Designing a nanobody against an ATP-binding protein

The target, an ATP-binding protein or one domain of it: MDIELGIQNVARAVTFSTEESAEAVNATISAAVAENKPIVLNDDKGRRIIVPAGALGYAIVGSETKHAVGFGAL

The starting nanobody (VHH): QVQLVESGGGLVQAEGSLRLSCLVSGDLFIDAFLGWYRQAPGKQREFVARIDSLGVRAYADSVRGRFTISKDNSKKTLYLQMGSLQPEDTAVYYCRLVSDRDYWGQGTQVTVSS

Predicted starting complex, target first:
């Protein structure tokens, strides 16, 4: 499943793939934002993705259609 | 070198409580993503709860307010306190550890009778 995190004051979004379900990711982001704590997610390569709650601009969770396109930064 | 051993499953009446435990062997416990998943017969595995290395807890909507995930770093043990259990909570519950790799336990059966 693909994730896109928009970061305030950063032009390039953070994108990665994860083995976690969309529900797990949604719940993690919501809980972290509500508690004003860092968002901590893992990708499918064992990396830890950490975003301070105040730095998050937007999140796009899950989309199989993004995986099929090569449009880049259109 | 990482092994996960679940325990605490069993048969419980509706509105009852159970506490699941997952003992983690190895050095990855403190820095790992830890979680609980479940799979009912004939269904896909679904998310239940996770706790990260900073202690932030997240829950599926279906269990929020009824289940509590926690961990004890000194015992390298992950817990799931399940309250207000309903028949639809019947499933095999799996412990998951994610770090540089993805680790699963063998599962423990939870059965909720009405």
């Amino acid at each position: 499943m693909d994730i896109e995190l928009g970061i305030q004051n950063v032009a390039r979004a953070v994108t990665f793939s994860t083995e976690e379900s969309a529900e797990a990711v949604n719940a993690t982001i919501s809980a972290a934002v509500a508690e004003n704590k860092p968002i901590v997610l893992n990708d499918d390569k064992g990396r830890r993705i950490i975003v301070p709650a105040g730095a998050l601009g937007y999140a796009i969770v899950g989309s199989e259609t993004k995986h099929a396109v090569g449009f880049g930064a259109l | 070198q990482v092994q996960l051993v679940e325990s605490g499953g069993g048969l419980v009446q509706a509105e009852g409580s159970l506490r699941l435990s997952c003992l983690v062997s190895g050095d990855l416990f403190i820095d790992a993503f830890l979680g609980w998943y479940r799979q009912a017969p004939g269904k896909q595995r679904e998310f239940v709860a996770r706790i990260d290395s900073l202690g932030v807890r997240a829950y599926a909507d279906s269990v929020r307010g009824r289940f509590t995930i926690s961990k004890d770093n000194s015992k390298k043990t992950l817990y799931l306190q399940m309250g207000s259990l309903q028949p639809e909570d019947t499933a095999v519950y799996y412990c998951r550890l994610v770090s540089d790799r993805d680790y699963w336990g063998q599962g423990t059966q939870v059965t909720v009778s009405s």

The target site combines a helical face (E23 to A32), strand residues including V40, N42 and R48, and loops bearing E19, E20, K37 and P38. The binder initially meets it mainly through CDR1, CDR2 and framework residue F47. Numbering is sequential along each chain and follows no antibody scheme.

All structures and binding effects here are predicted by computation, not measured. Each step mutates the baseline, the best binder so far, and is compared with it.

1. Binder D31, in CDR1, makes a backbone hydrogen bond to target R48. What does D31E do? Result: Predicted binding is about the same, so the baseline stays. E31 keeps the bond and adds a salt bridge to that arginine, while binder D52 loses its packing against target V40. An exposed salt bridge may gain little over contact with water.

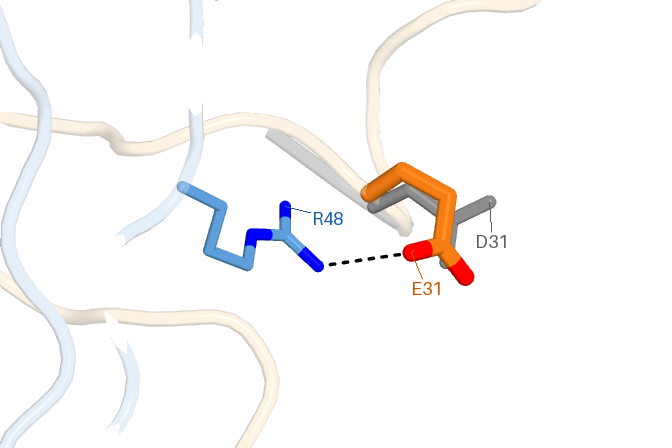
D31E beside target R48, with the old side chain gray, the new one orange and target residues blue. Here and below, any dashes link polar atoms that lie close in one sampled model; a bond that most other predictions lack is treated as absent in the text.

2. Binder D100, in CDR3, only grazes target G46. How does D100G fare? Result: Expected affinity is essentially unchanged, and the mutation is not kept. The glycine brushes target N42, D44 and G46, suggesting that the aspartate contributes little.

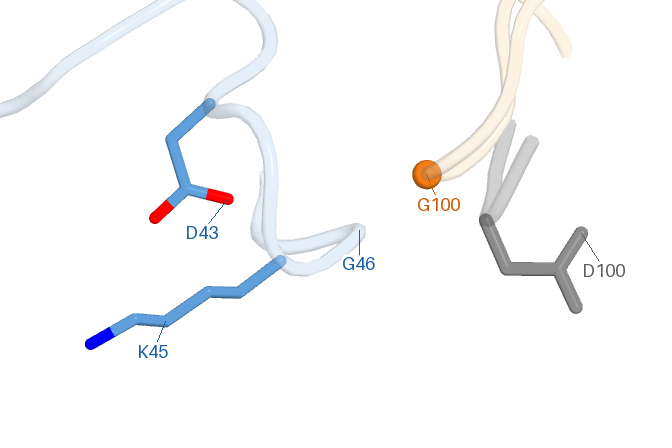
D100G with target D43, K45 and G46.

3. Binder A32, in CDR1, has slight contact with target R48. What follows from the longer, polar side chain of A32Q? Result: By the model, the variant is about as likely to bind, and alanine stays. Q32 finds no lasting partner on the target, so its amide apparently goes unused.

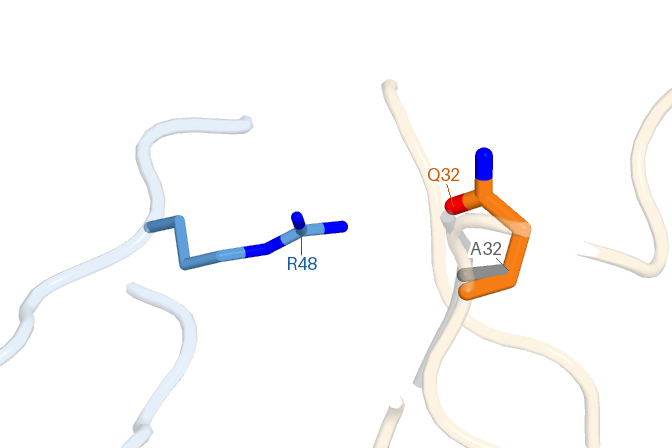
A32Q near target R48.

4. Binder V56, in CDR2, rests against target A32 and K37, while V98, in CDR3, skims target N42. What is the effect of V56D+V98Y? Result: The pair is expected to reduce affinity and is dropped. The model cannot place this binder reliably. A charge in a nonpolar contact or crowding by tyrosine could be responsible, but the two are not separated.

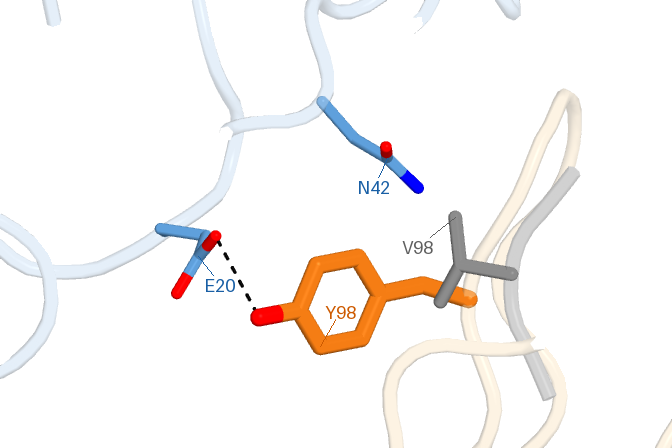
V98Y with target E20 and N42.

5. Binder F33, in CDR1, lies against target V40, L41, N42 and R48. What happens with F33S? Result: Predicted binding is stronger, and this becomes the baseline. S33 hydrogen-bonds to target N42. Binder D31 loses its bond to target R48, and binder R50 and A58 lose packing against target E20 and T28, respectively. A small side chain may suit this partly polar strand surface better than a bulky ring, despite making less contact.

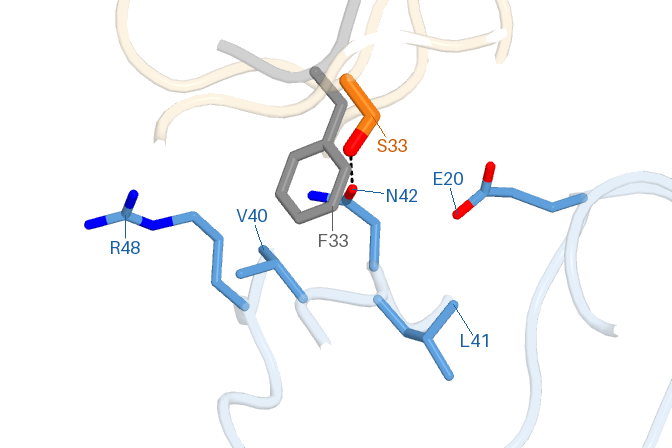
F33S with target E20, V40, L41, N42 and R48.

6. Binder S33 hydrogen-bonds to target N42, and D52, in CDR2, leans on target V40. How does S33T+D52T compare? Result: The variant is predicted to bind much more weakly and is discarded. No dependable binding arrangement emerges. Threonine branches close to the backbone and might fit poorly at either position.

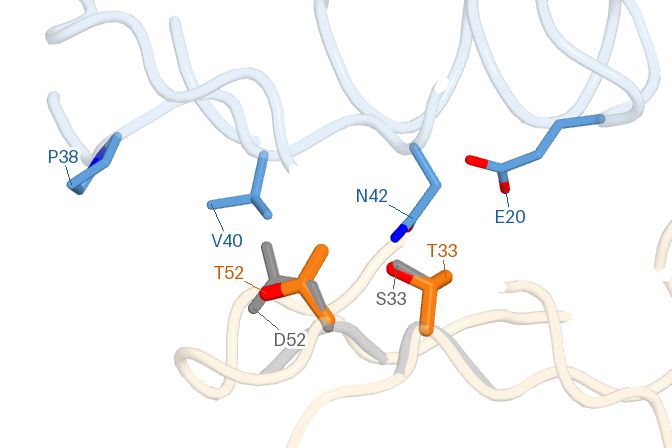
S33T+D52T with target E20, P38, V40 and N42.

7. Binder R96, in CDR3, hydrogen-bonds to the backbone of target E19. What does R96Y change? Result: Predicted affinity holds level, and arginine is retained. Y96 bonds to target E20 instead, binder Y37 bonds to the backbone of target S21, and binder R50 regains packing against target E20. One set of polar contacts seems to substitute for another.

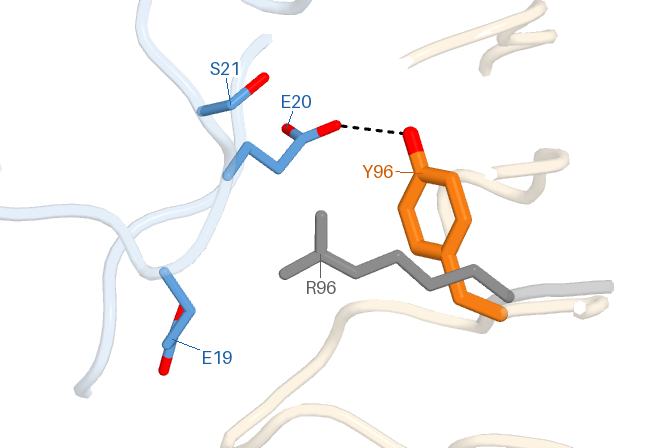
R96Y with target E19, E20 and S21.

8. Binder R50, in CDR2, forms a salt bridge with target E20, contacts and hydrogen-bonds to target T28, and bonds to the backbone of target V40. What comes of R50T? Result: It is predicted to diminish binding and is not kept. T50 merely grazes target T28. New backbone hydrogen bonds appear elsewhere, but binder D52 and L54 lose their packing against target V40. Threonine probably lacks the reach and charge to link the target's loop, helix and strand.

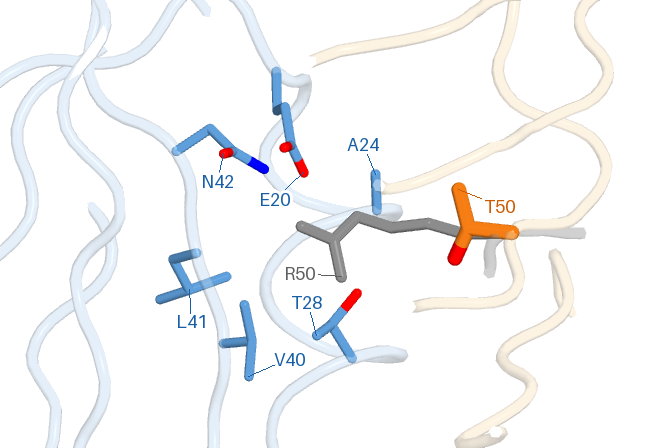
R50T with target E20, T28 and V40 among its surroundings.

9. Binder S33 hydrogen-bonds to target N42, while S53, in CDR2, touches and hydrogen-bonds to target R48. What does S33A+S53Y do? Result: The pair is expected to enhance affinity, and both mutations enter the baseline. A33 only brushes target N42, while Y53 lies against target V40 and R48. Binder D31 regains its bond to target R48, and D52 eases away from target V40. The ring plausibly covers nonpolar surface that serine cannot, though this step cannot divide the credit.

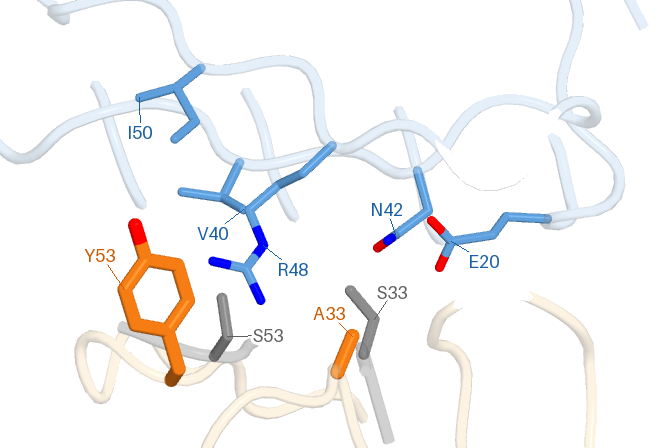
S33A+S53Y with target V40, N42 and R48 among the neighbors.

10. Binder R50 still links target E20, T28 and the V40 backbone. How does R50S fare in this baseline? Result: Predicted binding is far weaker, so R50 stays. The model finds no convincing complex. Like threonine, serine is presumably too short to replace arginine's bonds, and it offers the glutamate no opposite charge.

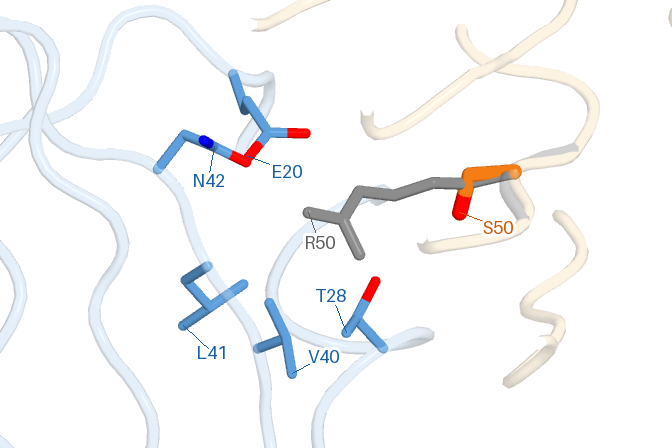
R50S with target E20, T28 and V40 among the residues drawn.

11. Binder D52 now has only marginal contact with target V40. What is the effect of D52S? Result: The variant is much less likely to bind, by the model, and is set aside. Its position on the target is uncertain. So slight a contact does not explain the loss; the aspartate may instead support the shape of CDR2.

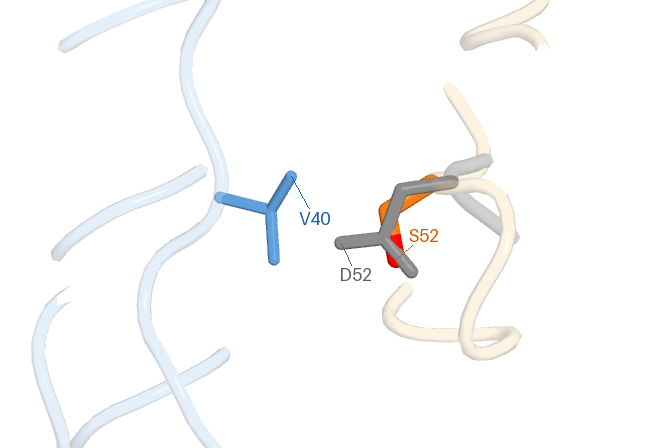
D52S near target V40.

12. With binder D52 still at the fringe of target V40, what does the hydrophobic D52L do? Result: It is predicted to diminish binding sharply and is rejected. Again the binder has no reliable placement. Since neither a small polar residue nor a larger nonpolar one substitutes, the carboxylate itself probably matters, perhaps by holding the loop or neighboring binder R50 in position.

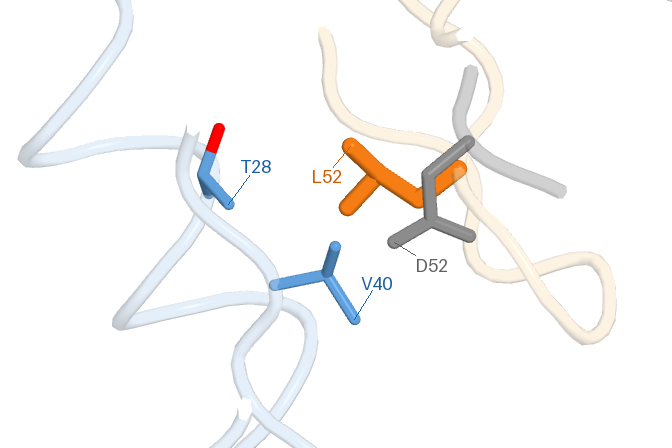
D52L with target T28 and V40.

13. Binder Y53 covers target V40 and R48, and V56 nestles against target A31, A32 and K37. What follows from Y53K+V56A? Result: Expected affinity falls steeply, and the baseline stands. No trustworthy pose is found. Lysine would put a positive charge near target R48, and alanine would offer the helix less surface; either or both could account for the loss.

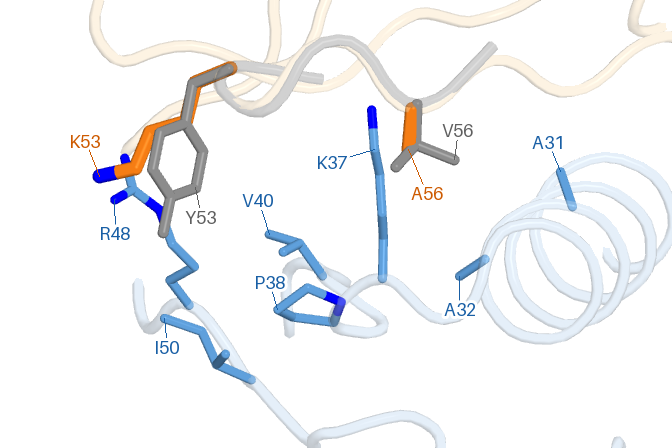
Y53K+V56A with target A31, A32, K37, V40 and R48 among the residues drawn.

14. Binder R50 engages target E20, T28 and V40, while R96 bonds to the backbone of target E19. How does R50Y+R96K compare? Result: This variant is predicted to bind far more weakly and is not adopted. Y50 hydrogen-bonds to target N42, K96 takes over the salt bridge to target E20, and binder D102 ends up near that same acidic residue. Supplying the charge from elsewhere apparently cannot replace R50's whole network, though R96K may share the blame.

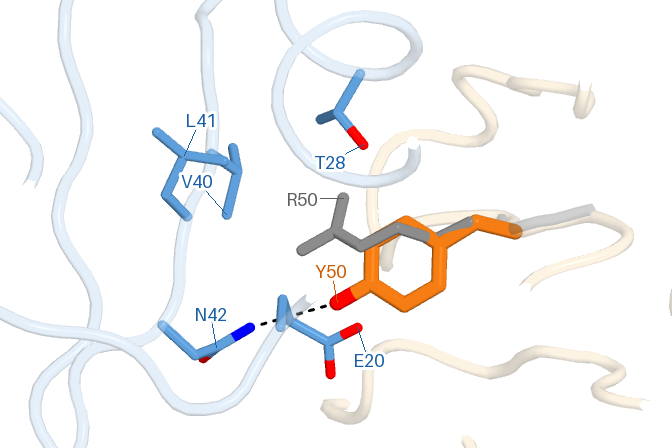
R50Y with target E20, T28, V40, L41 and N42.

15. Binder D31 makes a backbone hydrogen bond to target R48, and Y53 rests on target V40 and R48. What does D31N+Y53H do? Result: Predicted binding is much weaker, and neither mutation is kept. The model settles on no clear pose. Histidine's smaller, more polar ring may cover the patch poorly, and asparagine removes a negative charge near the arginine. Their separate effects are unknown.

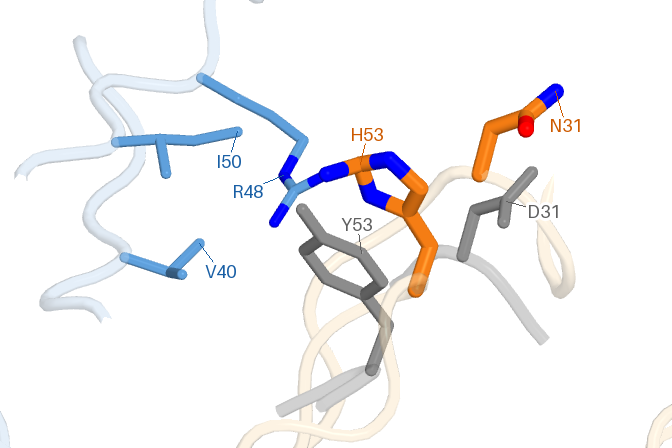
D31N+Y53H with target V40, R48 and I50.

16. Binder Y59, in CDR2, lightly touches target A27. What happens with Y59D? Result: The mutation is expected to reduce affinity, so tyrosine remains. D59 touches that alanine just as lightly, but binder V56 loses its packing against target A31 and A32, and binder E46 approaches the like-charged target E23. Although binder D52 regains packing against target V40, the shift seems to loosen the fit along the helix.

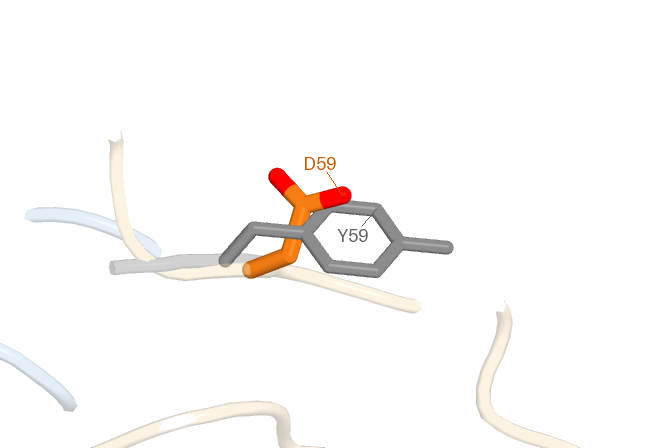
Y59D, with no target residue close enough to be drawn.

17. Binder Y53 spans target V40 and R48. What is the effect of Y53A? Result: By the model, the variant is far less likely to bind, and it is dropped. A53 only skims target R48, and binder V98 loses its packing against target N42. New contacts from binder Y37, R50 and D52 do not compensate. This single mutation suggests that the ring is a major contributor, and plausibly part of the gain in step 9.

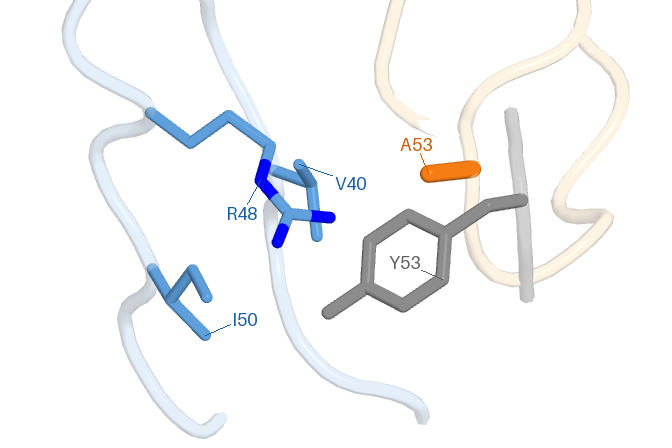
Y53A with target V40, R48 and I50.

18. Binder R50 bonds to target E20, T28 and V40, whereas D100 just brushes target G46. How does R50Y+D100Y fare? Result: The pair is predicted to diminish binding greatly, leaving the baseline unchanged. The modelled complex is too uncertain to interpret. Losing R50 is the likelier cause, since every variant lacking it does worse, but D100Y is not tested alone.

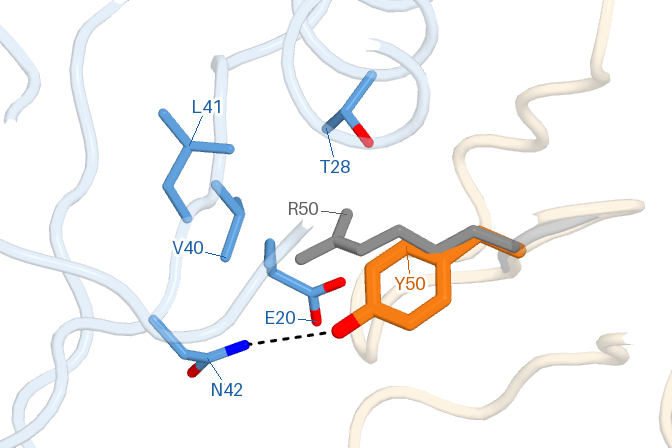
R50Y amid target E20, T28, V40, L41 and N42.

19. Binder L54, in CDR2, sits against target P38 and V40. What does L54V do? Result: The variant is predicted to bind more tightly and becomes the baseline. V54 keeps the contact with target V40 and gives up that with target P38. The contacts alone do not explain the gain; a shorter hydrophobic side chain may let the loop settle more comfortably.

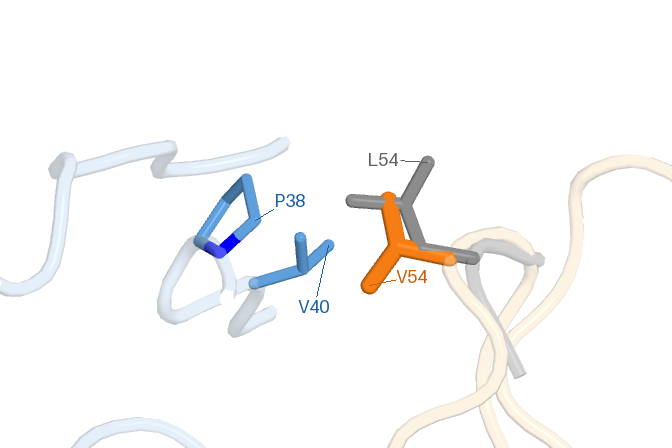
L54V with target P38 and V40.

The best design overall carries F33A+S53Y+L54V. Its interface is modelled with confidence, and its predicted binding is far stronger than that of the starting nanobody.

Final sequence: QVQLVESGGGLVQAEGSLRLSCLVSGDLFIDAALGWYRQAPGKQREFVARIDYVGVRAYADSVRGRFTISKDNSKKTLYLQMGSLQPEDTAVYYCRLVSDRDYWGQGTQVTVSS

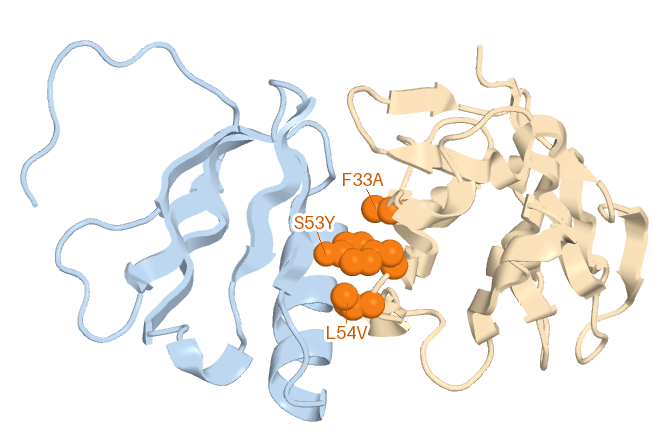
The final complex, with the target pale blue, the binder pale orange and side chains that differ from the start shown as orange spheres.

For this target, the predictions favor an interface centered on CDR2. Binder position 50 calls for arginine, whose length and charge connect target E20, T28 and the V40 backbone. Position 53 does best with tyrosine across target V40 and R48, and position 54 with a compact valine against target V40. Aspartate is favored at 52 despite its slight contact. At 33, opposite target N42, the better designs carry a small residue, serine or alanine, in place of phenylalanine.

Binder F47, V56 and A58 supply nonpolar contact along the target helix, though none is tested alone. Binder positions 31, 32, 96 and 100 each accept a substitution with no predicted gain. The predictions argue against replacing binder R50 or D52, removing the ring at 53, or putting aspartate at 59. They also caution against judging a mutation by added contacts alone: a new salt bridge can leave predicted affinity unchanged, while a smaller side chain can improve it.